# Editing a Nanobody Against a Carrier Domain-Containing Protein

A tryptophan in a loop, beside a helical surface of mixed polar and nonpolar residues, marks this site on a carrier domain-containing protein from Pseudomonadota. The binder is a 116-residue nanobody. All structures and binding effects described here are computed, and none is measured.

Target sequence: MTGTRVINLLVKIGLPPDLLHSAESDWQLRTDLGLSSAETLHLQVQLEQLGCTGFNLWDTHDYSLQELETMITAPEENAHSALGRSEVNHG

Starting nanobody: QLQLVESGGGLVQAGGSLRLSCTASGSTYYMGWFRQGPGKEREFVAVIRSSDGRTYYVDSVKGRFTISRDNAKNTLYLQMNSLKSEDTAVYYCAAIASPYTLILYWGKGTRVTVSS

Predicted structure:
Amino acid sequence: MTGTRVINLLVKIGLPPDLLHSAESDWQLRTDLGLSSAETLHLQVQLEQLGCTGFNLWDTHDYSLQELETMITAPEENAHSALGRSEVNHG
Amino acid sequence: QLQLVESGGGLVQAGGSLRLSCTASGSTYYMGWFRQGPGKEREFVAVIRSSDGRTYYVDSVKGRFTISRDNAKNTLYLQMNSLKSEDTAVYYCAAIASPYTLILYWGKGTRVTVSS
């Protein structure tokens, strides 16, 4: 099953459920899912609401679902989780 | 019911500059510029987050275009420098009023023509 947190966001912004049923973790937002500029803006907004502020969906890199799932679980602004560190700040 | 009114389009020589404006009728969360060239899909140009002014640009305009916002006037600007014929398009102002309502509002567009 492709990462459920990212899929839930894509459902929330209105992507077709039949497309999302077919999605694999390596699918890319533009190439495979065909996000419009408007959908990209909505997804950026939703990721910001989750605290994910260390990346930009507008750059030339076409993000995959796997890359987004990783960023949601280990945002760059949480340096302890983004750099592979095992130390826990709130343990 | 957010309304967006653009102005500032026109004919300009390659290498020239032009400044687009867009006034919003209410509060915005994001504002931005998109453009549609002849026979092309509407493409992202630049966006700005209203709360802190964070900006994002498509690579083809970085270093040439500057998006900015006057929060007191609810007005968005696009300063376009070093214009190229490829920049010829209808430029659309766009906005999201709230992060909770996934509604994107569009202006009517303003035409920019870059002549050689």
């Amino acid at each position: 099953m492709t990462g459920t947190r990212v899929i839930n966001l894509l459902v929330k912004i209105g992507l077709p459920p039949d497309l999302l049923h077919s999605a694999e973790s390596d699918w890319q937002l533009r190439t495979d899912l065909g996000l419009s500029s408007a959908e990209t803006l909505h997804l950026q907004v939703q990721l910001e609401q989750l605290g994910c502020t260390g990346f930009n969906l507008w750059d030339t890199h076409d993000y995959s679902l796997q890359e987004l799932e990783t960023m949601i679980t280990a945002p760059e602004e949480n340096a302890h989780s983004a750099l592979g560190r095992s130390e826990v700040n709130h343990g | 019911q957010l309304q967006l009114v653009e102005s500032g389009g026109g004919l300009v020589q390659a290498g020239g500059s032009l400044r687009l404006s867009c006034t919003a009728s209410g509060s915005t969360y994001y504002m931005g510029w998109f453009r549609q060239g002849p026979g092309k899909e509407r493409e992202f140009v630049a966006v700005i987050r209203s709360s802190d002014g964070r900006t994002y640009y498509v690579d083809s305009v970085k270093g040439r275009f500057t998006i900015s916002r006057d929060n007191a006037k609810n007005t968005l600007y696009l300063q376009m420098n070093s214009l190229k014929s490829e920049d010829t398009a209808v430029y659309y102002c766009a906005a999201i009023a709230s992060p909770y309502t996934l509604i994107l509002y569009w202006g009517k567009g303003t035409r920019v023509t870059v002549s050689s």

Numbering runs sequentially along each chain and follows no antibody scheme. Each trial edits the parent sequence, the best nanobody so far, and is compared with it. Only an improvement replaces it.

## Tyrosine 30 to valine

Binder Tyr30 lies against target Leu41, Val45 and Glu48, hydrogen bonding to the last. Does valine here make a better or a worse binder?

Prediction: A worse binder. The variant cannot be placed reliably on the target. Valine probably lacks the reach to cover this patch, and it has no hydroxyl to offer the glutamate.

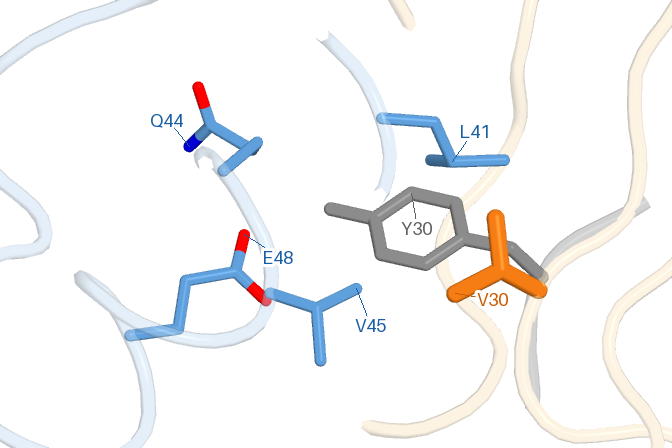
Tyrosine 30 (gray) to valine (orange), overlaid on the parent's pose, with target Leu41, Gln44, Val45 and Glu48 (blue). Here and below, any dashes link polar atoms that lie close in one sampled model; a bond that most other predictions lack is treated as absent in the text.

## Isoleucine 103 to tyrosine

Binder Ile103 only grazes target His42. Is tyrosine a neutral edit as far as binding goes?

Prediction: Yes, about neutral, so isoleucine stays. Tyrosine makes the same glancing contact, suggesting that this position contributes little.

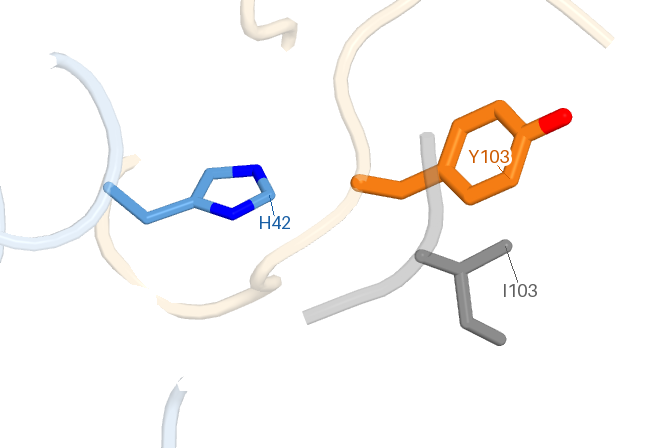
Isoleucine 103 to tyrosine, beside target His42.

## Tyrosine 30 to lysine, arginine 54 to asparagine, isoleucine 96 to tyrosine

Binder Tyr30 covers target Leu41, Val45 and Glu48, Arg54 brushes target Phe55, and Ile96 rests on target Leu41 and His42. Could these edits boost binding?

Prediction: No, they likely reduce it. No dependable binding arrangement emerges. Losing Tyr30 may be enough to explain this, though the edits are not separated.

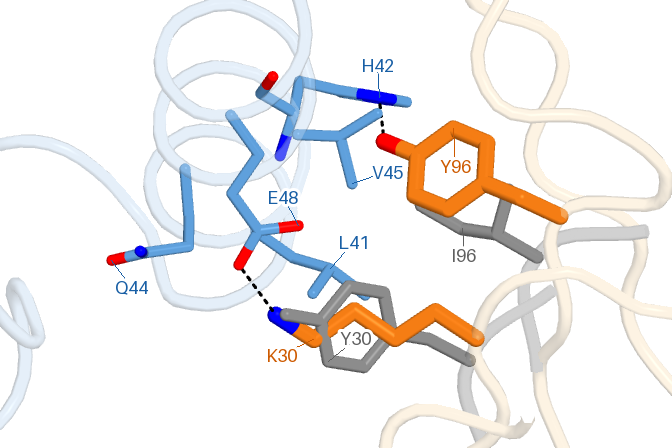
Tyrosine 30 to lysine and isoleucine 96 to tyrosine, with target Leu41, His42, Val45 and Glu48.

## Arginine 54 to serine, proline 99 to alanine

Binder Arg54 skims target Phe55, while Pro99 contacts target Gln49 and makes a backbone hydrogen bond to Gln46. How do these edits change affinity?

Prediction: They probably leave it unchanged, and neither is kept. Ser54 has no lasting contact, and Ala99 still meets target Gln49 but lacks the hydrogen bond, which appears dispensable.

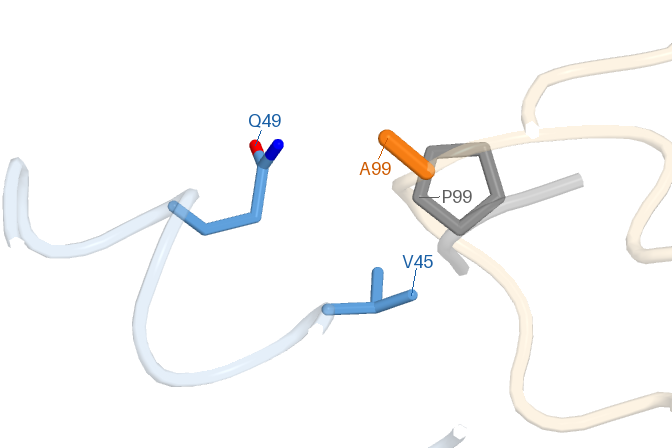
Proline 99 to alanine, with target Val45 and Gln49.

## Tyrosine 30 to phenylalanine, arginine 49 to tyrosine, leucine 102 to alanine

Binder Tyr30 and Arg49 hold target Glu48 by a hydrogen bond and a salt bridge, and Leu102 nestles against target Lys12, Ile13 and His42. Do these edits make a better or a worse binder?

Prediction: A worse binder, with an uncertain pose. Removing the hydroxyl and the positive charge plausibly leaves the glutamate short of partners, while alanine fills less space than leucine.

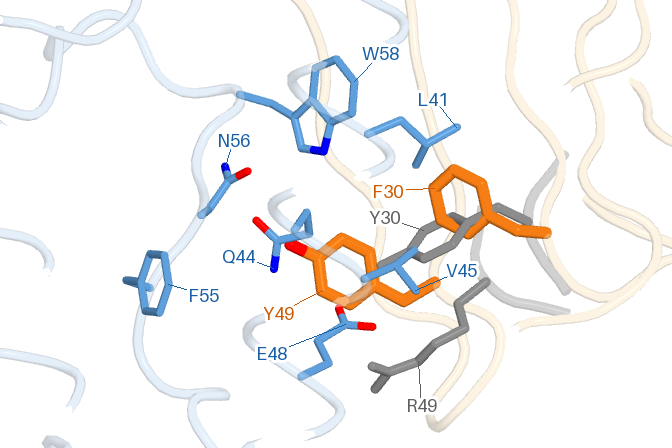
Tyrosine 30 to phenylalanine and arginine 49 to tyrosine, overlaid on the parent's pose, with target Leu41, Val45, Glu48 and Trp58.

## Proline 99 to alanine

Binder Pro99 touches target Gln49 and bonds through its backbone to Gln46. Is alanine, on its own, neutral for binding?

Prediction: Yes, roughly neutral, and proline stays. Ala99 retains the Gln49 contact but not the hydrogen bond, and binder Leu102 loses contact with target Ile13. The proline ring seems unnecessary.

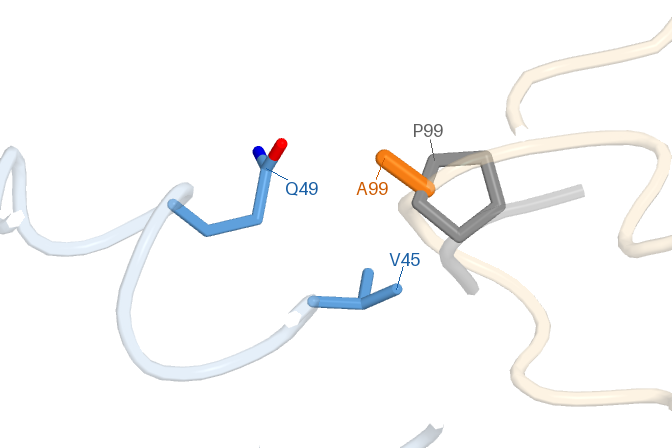
Proline 99 to alanine, near target Val45 and Gln49.

## Tyrosine 30 to arginine, arginine 49 to lysine, tyrosine 56 to leucine

Binder Tyr30 and Arg49 engage target Glu48, and Tyr56 leans on target Asn56 and Trp58. Could these edits strengthen binding?

Prediction: No, they likely weaken it, and the new contacts cannot be assigned. Positions 30 and 49 are both positive, so charge alone apparently does not satisfy the region around the glutamate. No single edit can be blamed.

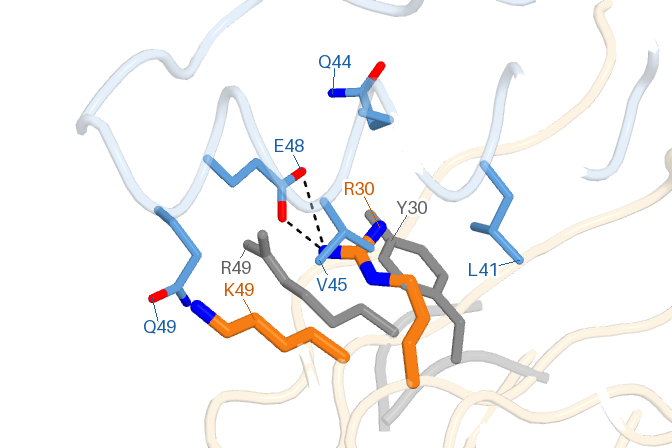
Tyrosine 30 to arginine and arginine 49 to lysine, with target Leu41, Val45, Glu48 and Gln49.

## Tyrosine 29 to arginine, tyrosine 30 to valine, tyrosine 56 to histidine

Binder Tyr29 and Tyr30 both touch target Val45 and hydrogen bond to Glu48, while Tyr56 meets target Asn56 and Trp58. How do these edits change affinity?

Prediction: They probably lower it, leaving the pose unresolved. Val30 is unfavorable alone and may account for the result.

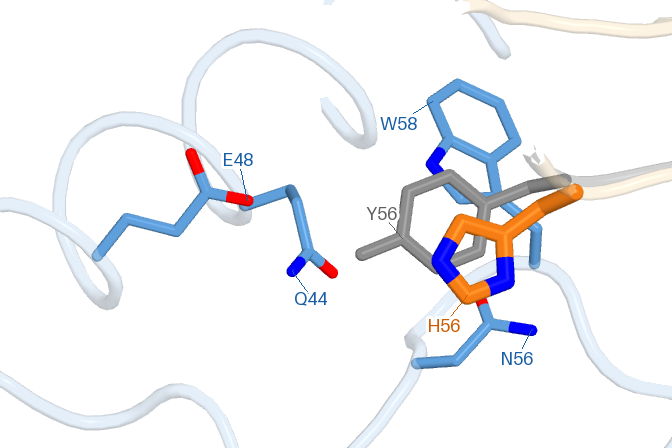
Tyrosine 56 to histidine, overlaid on the parent's pose, with target Gln44, Glu48, Asn56 and Trp58.

## Tyrosine 30 to asparagine, tyrosine 56 to phenylalanine, tyrosine 100 to valine

Binder Tyr30 spans target Leu41, Val45 and Glu48, Tyr56 contacts target Asn56 and Trp58, and Tyr100 just reaches target Gln49. Is the edited nanobody a better or a worse binder?

Prediction: A worse binder, without a trustworthy placement. Asparagine can hydrogen bond but is probably too short to replace Tyr30. The other edits may also contribute.

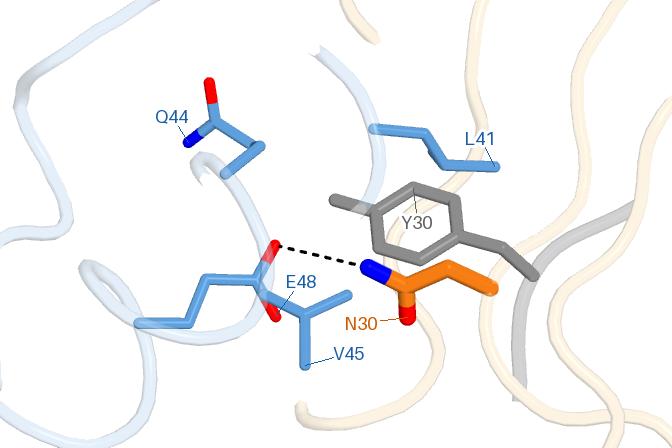
Tyrosine 30 to asparagine, with target Leu41, Gln44, Val45 and Glu48.

## Tyrosine 100 to threonine, leucine 104 to isoleucine

Binder Tyr100 brushes target Gln49, and Leu104 sits on target Ala38. Is this pair of edits neutral for binding?

Prediction: No, it is beneficial, and both enter the parent sequence. Thr100 makes no persistent contact, while Ile104 reaches target Leu41 and His42 as well as Ala38. Branching nearer the backbone may suit this helical surface, though either edit could supply the gain.

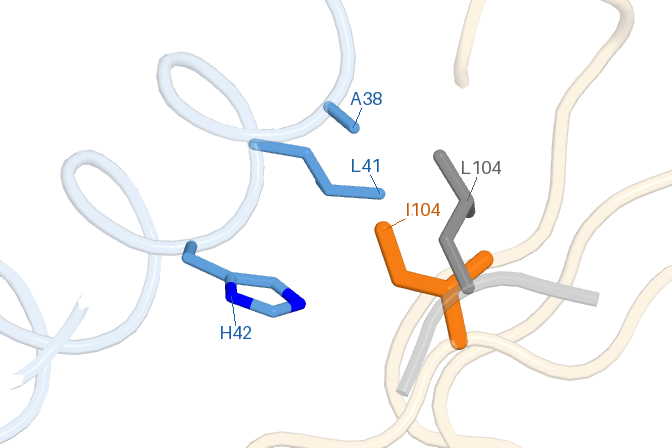
Leucine 104 to isoleucine, with target Ala38, Leu41 and His42.

## Arginine 49 to leucine, arginine 54 to serine, isoleucine 104 to leucine

Binder Arg49 pairs with target Glu48, Arg54 now has no regular partner, and Ile104 covers target Ala38, Leu41 and His42. Could these edits boost binding?

Prediction: No, they likely reduce it. The complex is poorly defined. Leucine cannot form the salt bridge, and reverting position 104 may cost packing too.

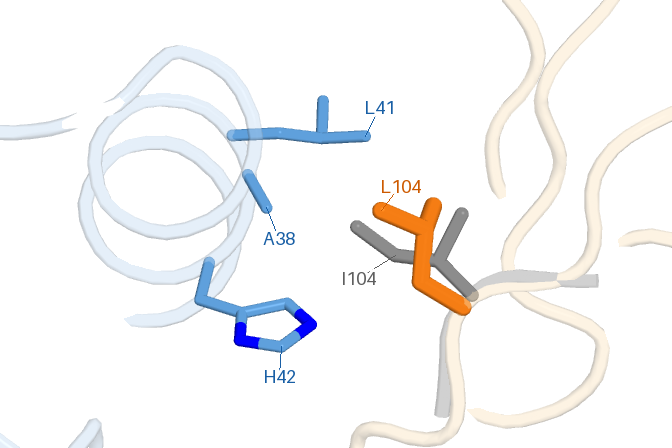
Isoleucine 104 to leucine, with target Ala38, Leu41 and His42.

## Tyrosine 56 to glutamine, proline 99 to glutamate, isoleucine 104 to asparagine

Binder Tyr56 rests on target Asn56 and Trp58, Pro99 on target Gln49, and Ile104 on target Ala38, Leu41 and His42. How do these edits change affinity?

Prediction: They probably lower it greatly, and no reliable pose is found. All three introduce strongly polar groups, which may be costly to bury, and Glu99 could be repelled by target Glu48.

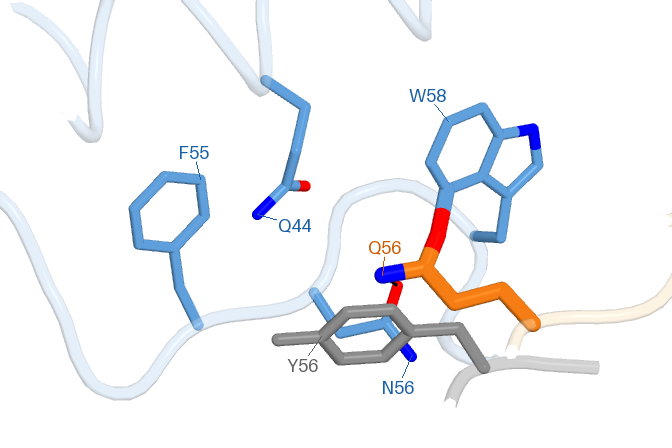
Tyrosine 56 to glutamine, with target Gln44, Phe55, Asn56 and Trp58.

## Arginine 49 to tyrosine, leucine 102 to histidine

Binder Arg49 forms the salt bridge to target Glu48, and Leu102 contacts target Lys12, Ile13, His42 and Gln46. Do these edits give a better or a worse binder?

Prediction: A worse binder, whose contacts are uncertain. Losing the salt bridge is a likely cause, since every variant lacking Arg49 fares poorly, but histidine may share the blame.

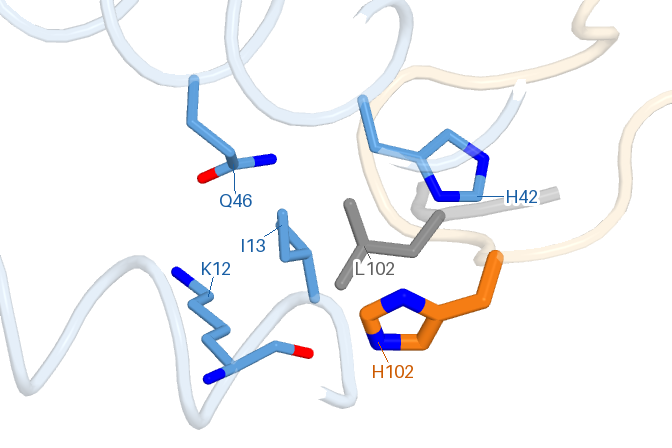
Leucine 102 to histidine, with target Lys12, Ile13, His42 and Gln46.

## Tyrosine 56 to leucine

Binder Tyr56 lies against target Asn56 and Trp58. Is leucine a neutral edit for binding?

Prediction: No, it is beneficial and is carried forward. Leu56 contacts target Gln44 and Asn56, leaving Trp58. Binder Asp59 gains a hydrogen bond to the backbone of target Thr60, and Leu102 regains its backbone bond to target His42. Meanwhile, binder Tyr29 loses its bond to target Glu48, Tyr30 leaves target Leu41, and Val47 leaves target Trp58.

The smaller side chain may let the nanobody settle differently, though this trade of contacts does not clearly explain the gain. The earlier setback involving Leu56 probably stems from the accompanying edits at positions 30 and 49.

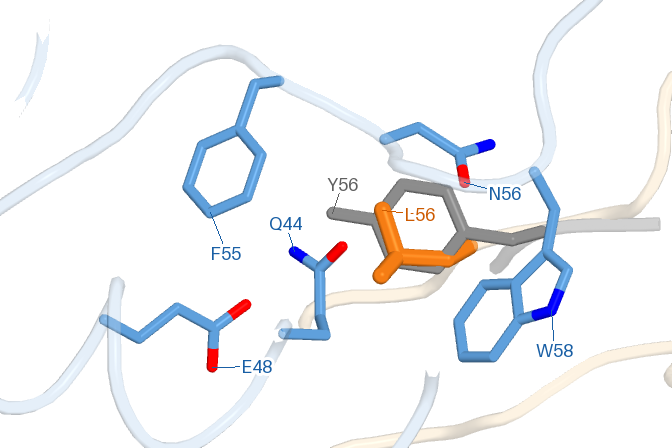
Tyrosine 56 to leucine, with target Gln44, Glu48, Phe55, Asn56 and Trp58.

## Leucine 102 to tyrosine

Binder Leu102 touches target Lys12 and His42, with a backbone hydrogen bond to the latter. Could tyrosine boost binding?

Prediction: Yes, it likely does, and it joins the parent sequence. Tyr102 spreads across target Lys12, Ile13, His42 and Gln46, hydrogen bonding to Gln46. Its long, polar-tipped ring system seems to span this mixed surface better than leucine can.

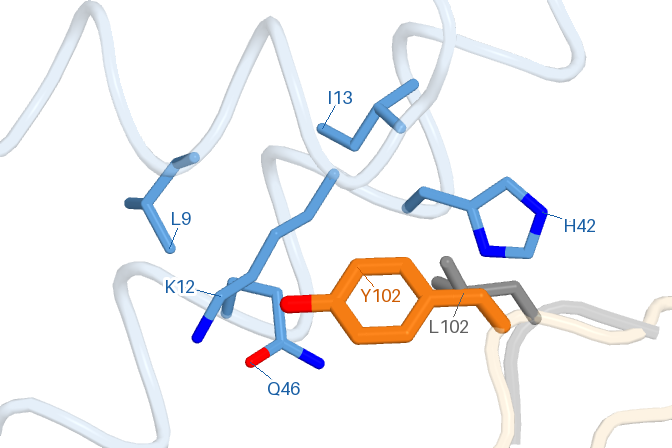
Leucine 102 to tyrosine, with target Leu9, Lys12, Ile13, His42 and Gln46.

## Tyrosine 29 to threonine, arginine 54 to serine, threonine 100 to asparagine

Binder Tyr29 now touches target Val45 and hydrogen bonds to Gln49, Arg54 grazes target Glu48, Gly54 and Phe55, and Thr100 has no lasting contact. How do these edits change affinity?

Prediction: They probably raise it, and all are kept. None of the new residues consistently touches the target, so direct contacts do not explain why. Binder Ile96 and Pro99 gain contact with target Val45 while Tyr102 loses its packing against target His42, suggesting an indirect adjustment.

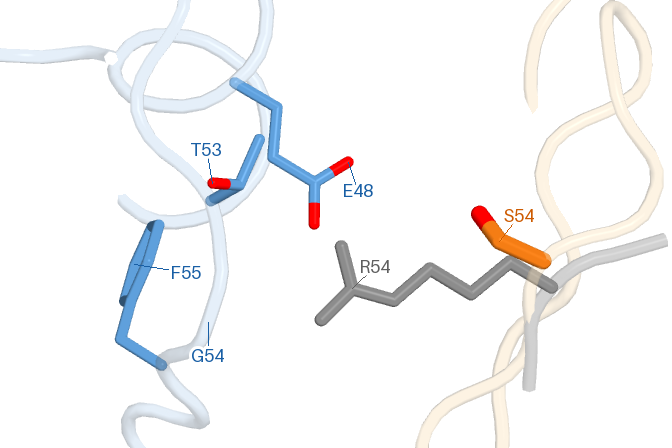
Arginine 54 to serine, with target Glu48, Thr53, Gly54 and Phe55.

## What this target wants from a binder

The best design, predicted to bind far better than the starting nanobody, is: QLQLVESGGGLVQAGGSLRLSCTASGSTTYMGWFRQGPGKEREFVAVIRSSDGSTLYVDSVKGRFTISRDNAKNTLYLQMNSLKSEDTAVYYCAAIASPNTYIIYWGKGTRVTVSS

It carries Thr29, Ser54, Leu56, Asn100, Tyr102 and Ile104, and its interface is modelled with moderate confidence.

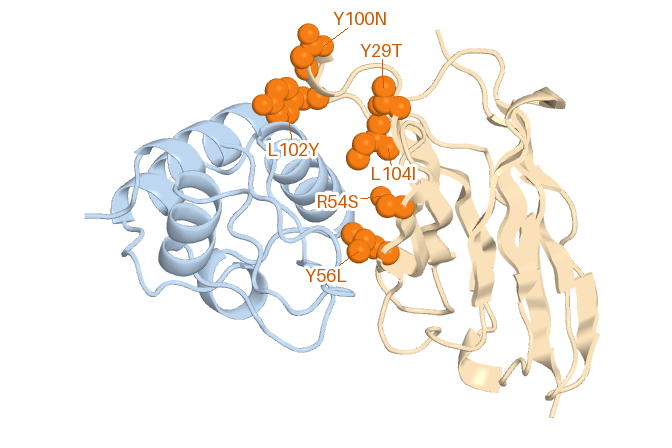
The final complex, with the target pale blue, the binder pale orange and the side chains that differ from the start as orange spheres.

The predictions favor meeting target Glu48 with a tyrosine at binder position 30, which also covers target Val45, and an arginine at 49. Along the same helix, nonpolar binder residues Phe34, Ile96 and Ile104 gather around target Leu41. Single edits support tyrosine at 102, reaching target Lys12, Ile13 and Gln46, and leucine at 56, against target Gln44 and Asn56. In the target's loop, Trp58 meets binder Phe44 and Thr60 meets binder Asp59, though no trial edits either partner.

Binder positions 99 and 103 tolerate alanine and tyrosine respectively, and positions 29, 54 and 100 accept small polar residues. The predictions discourage replacing Tyr30. On the evidence of combined edits only, they also discourage removing Arg49 or placing strongly polar side chains at 56, 99 and 104 together.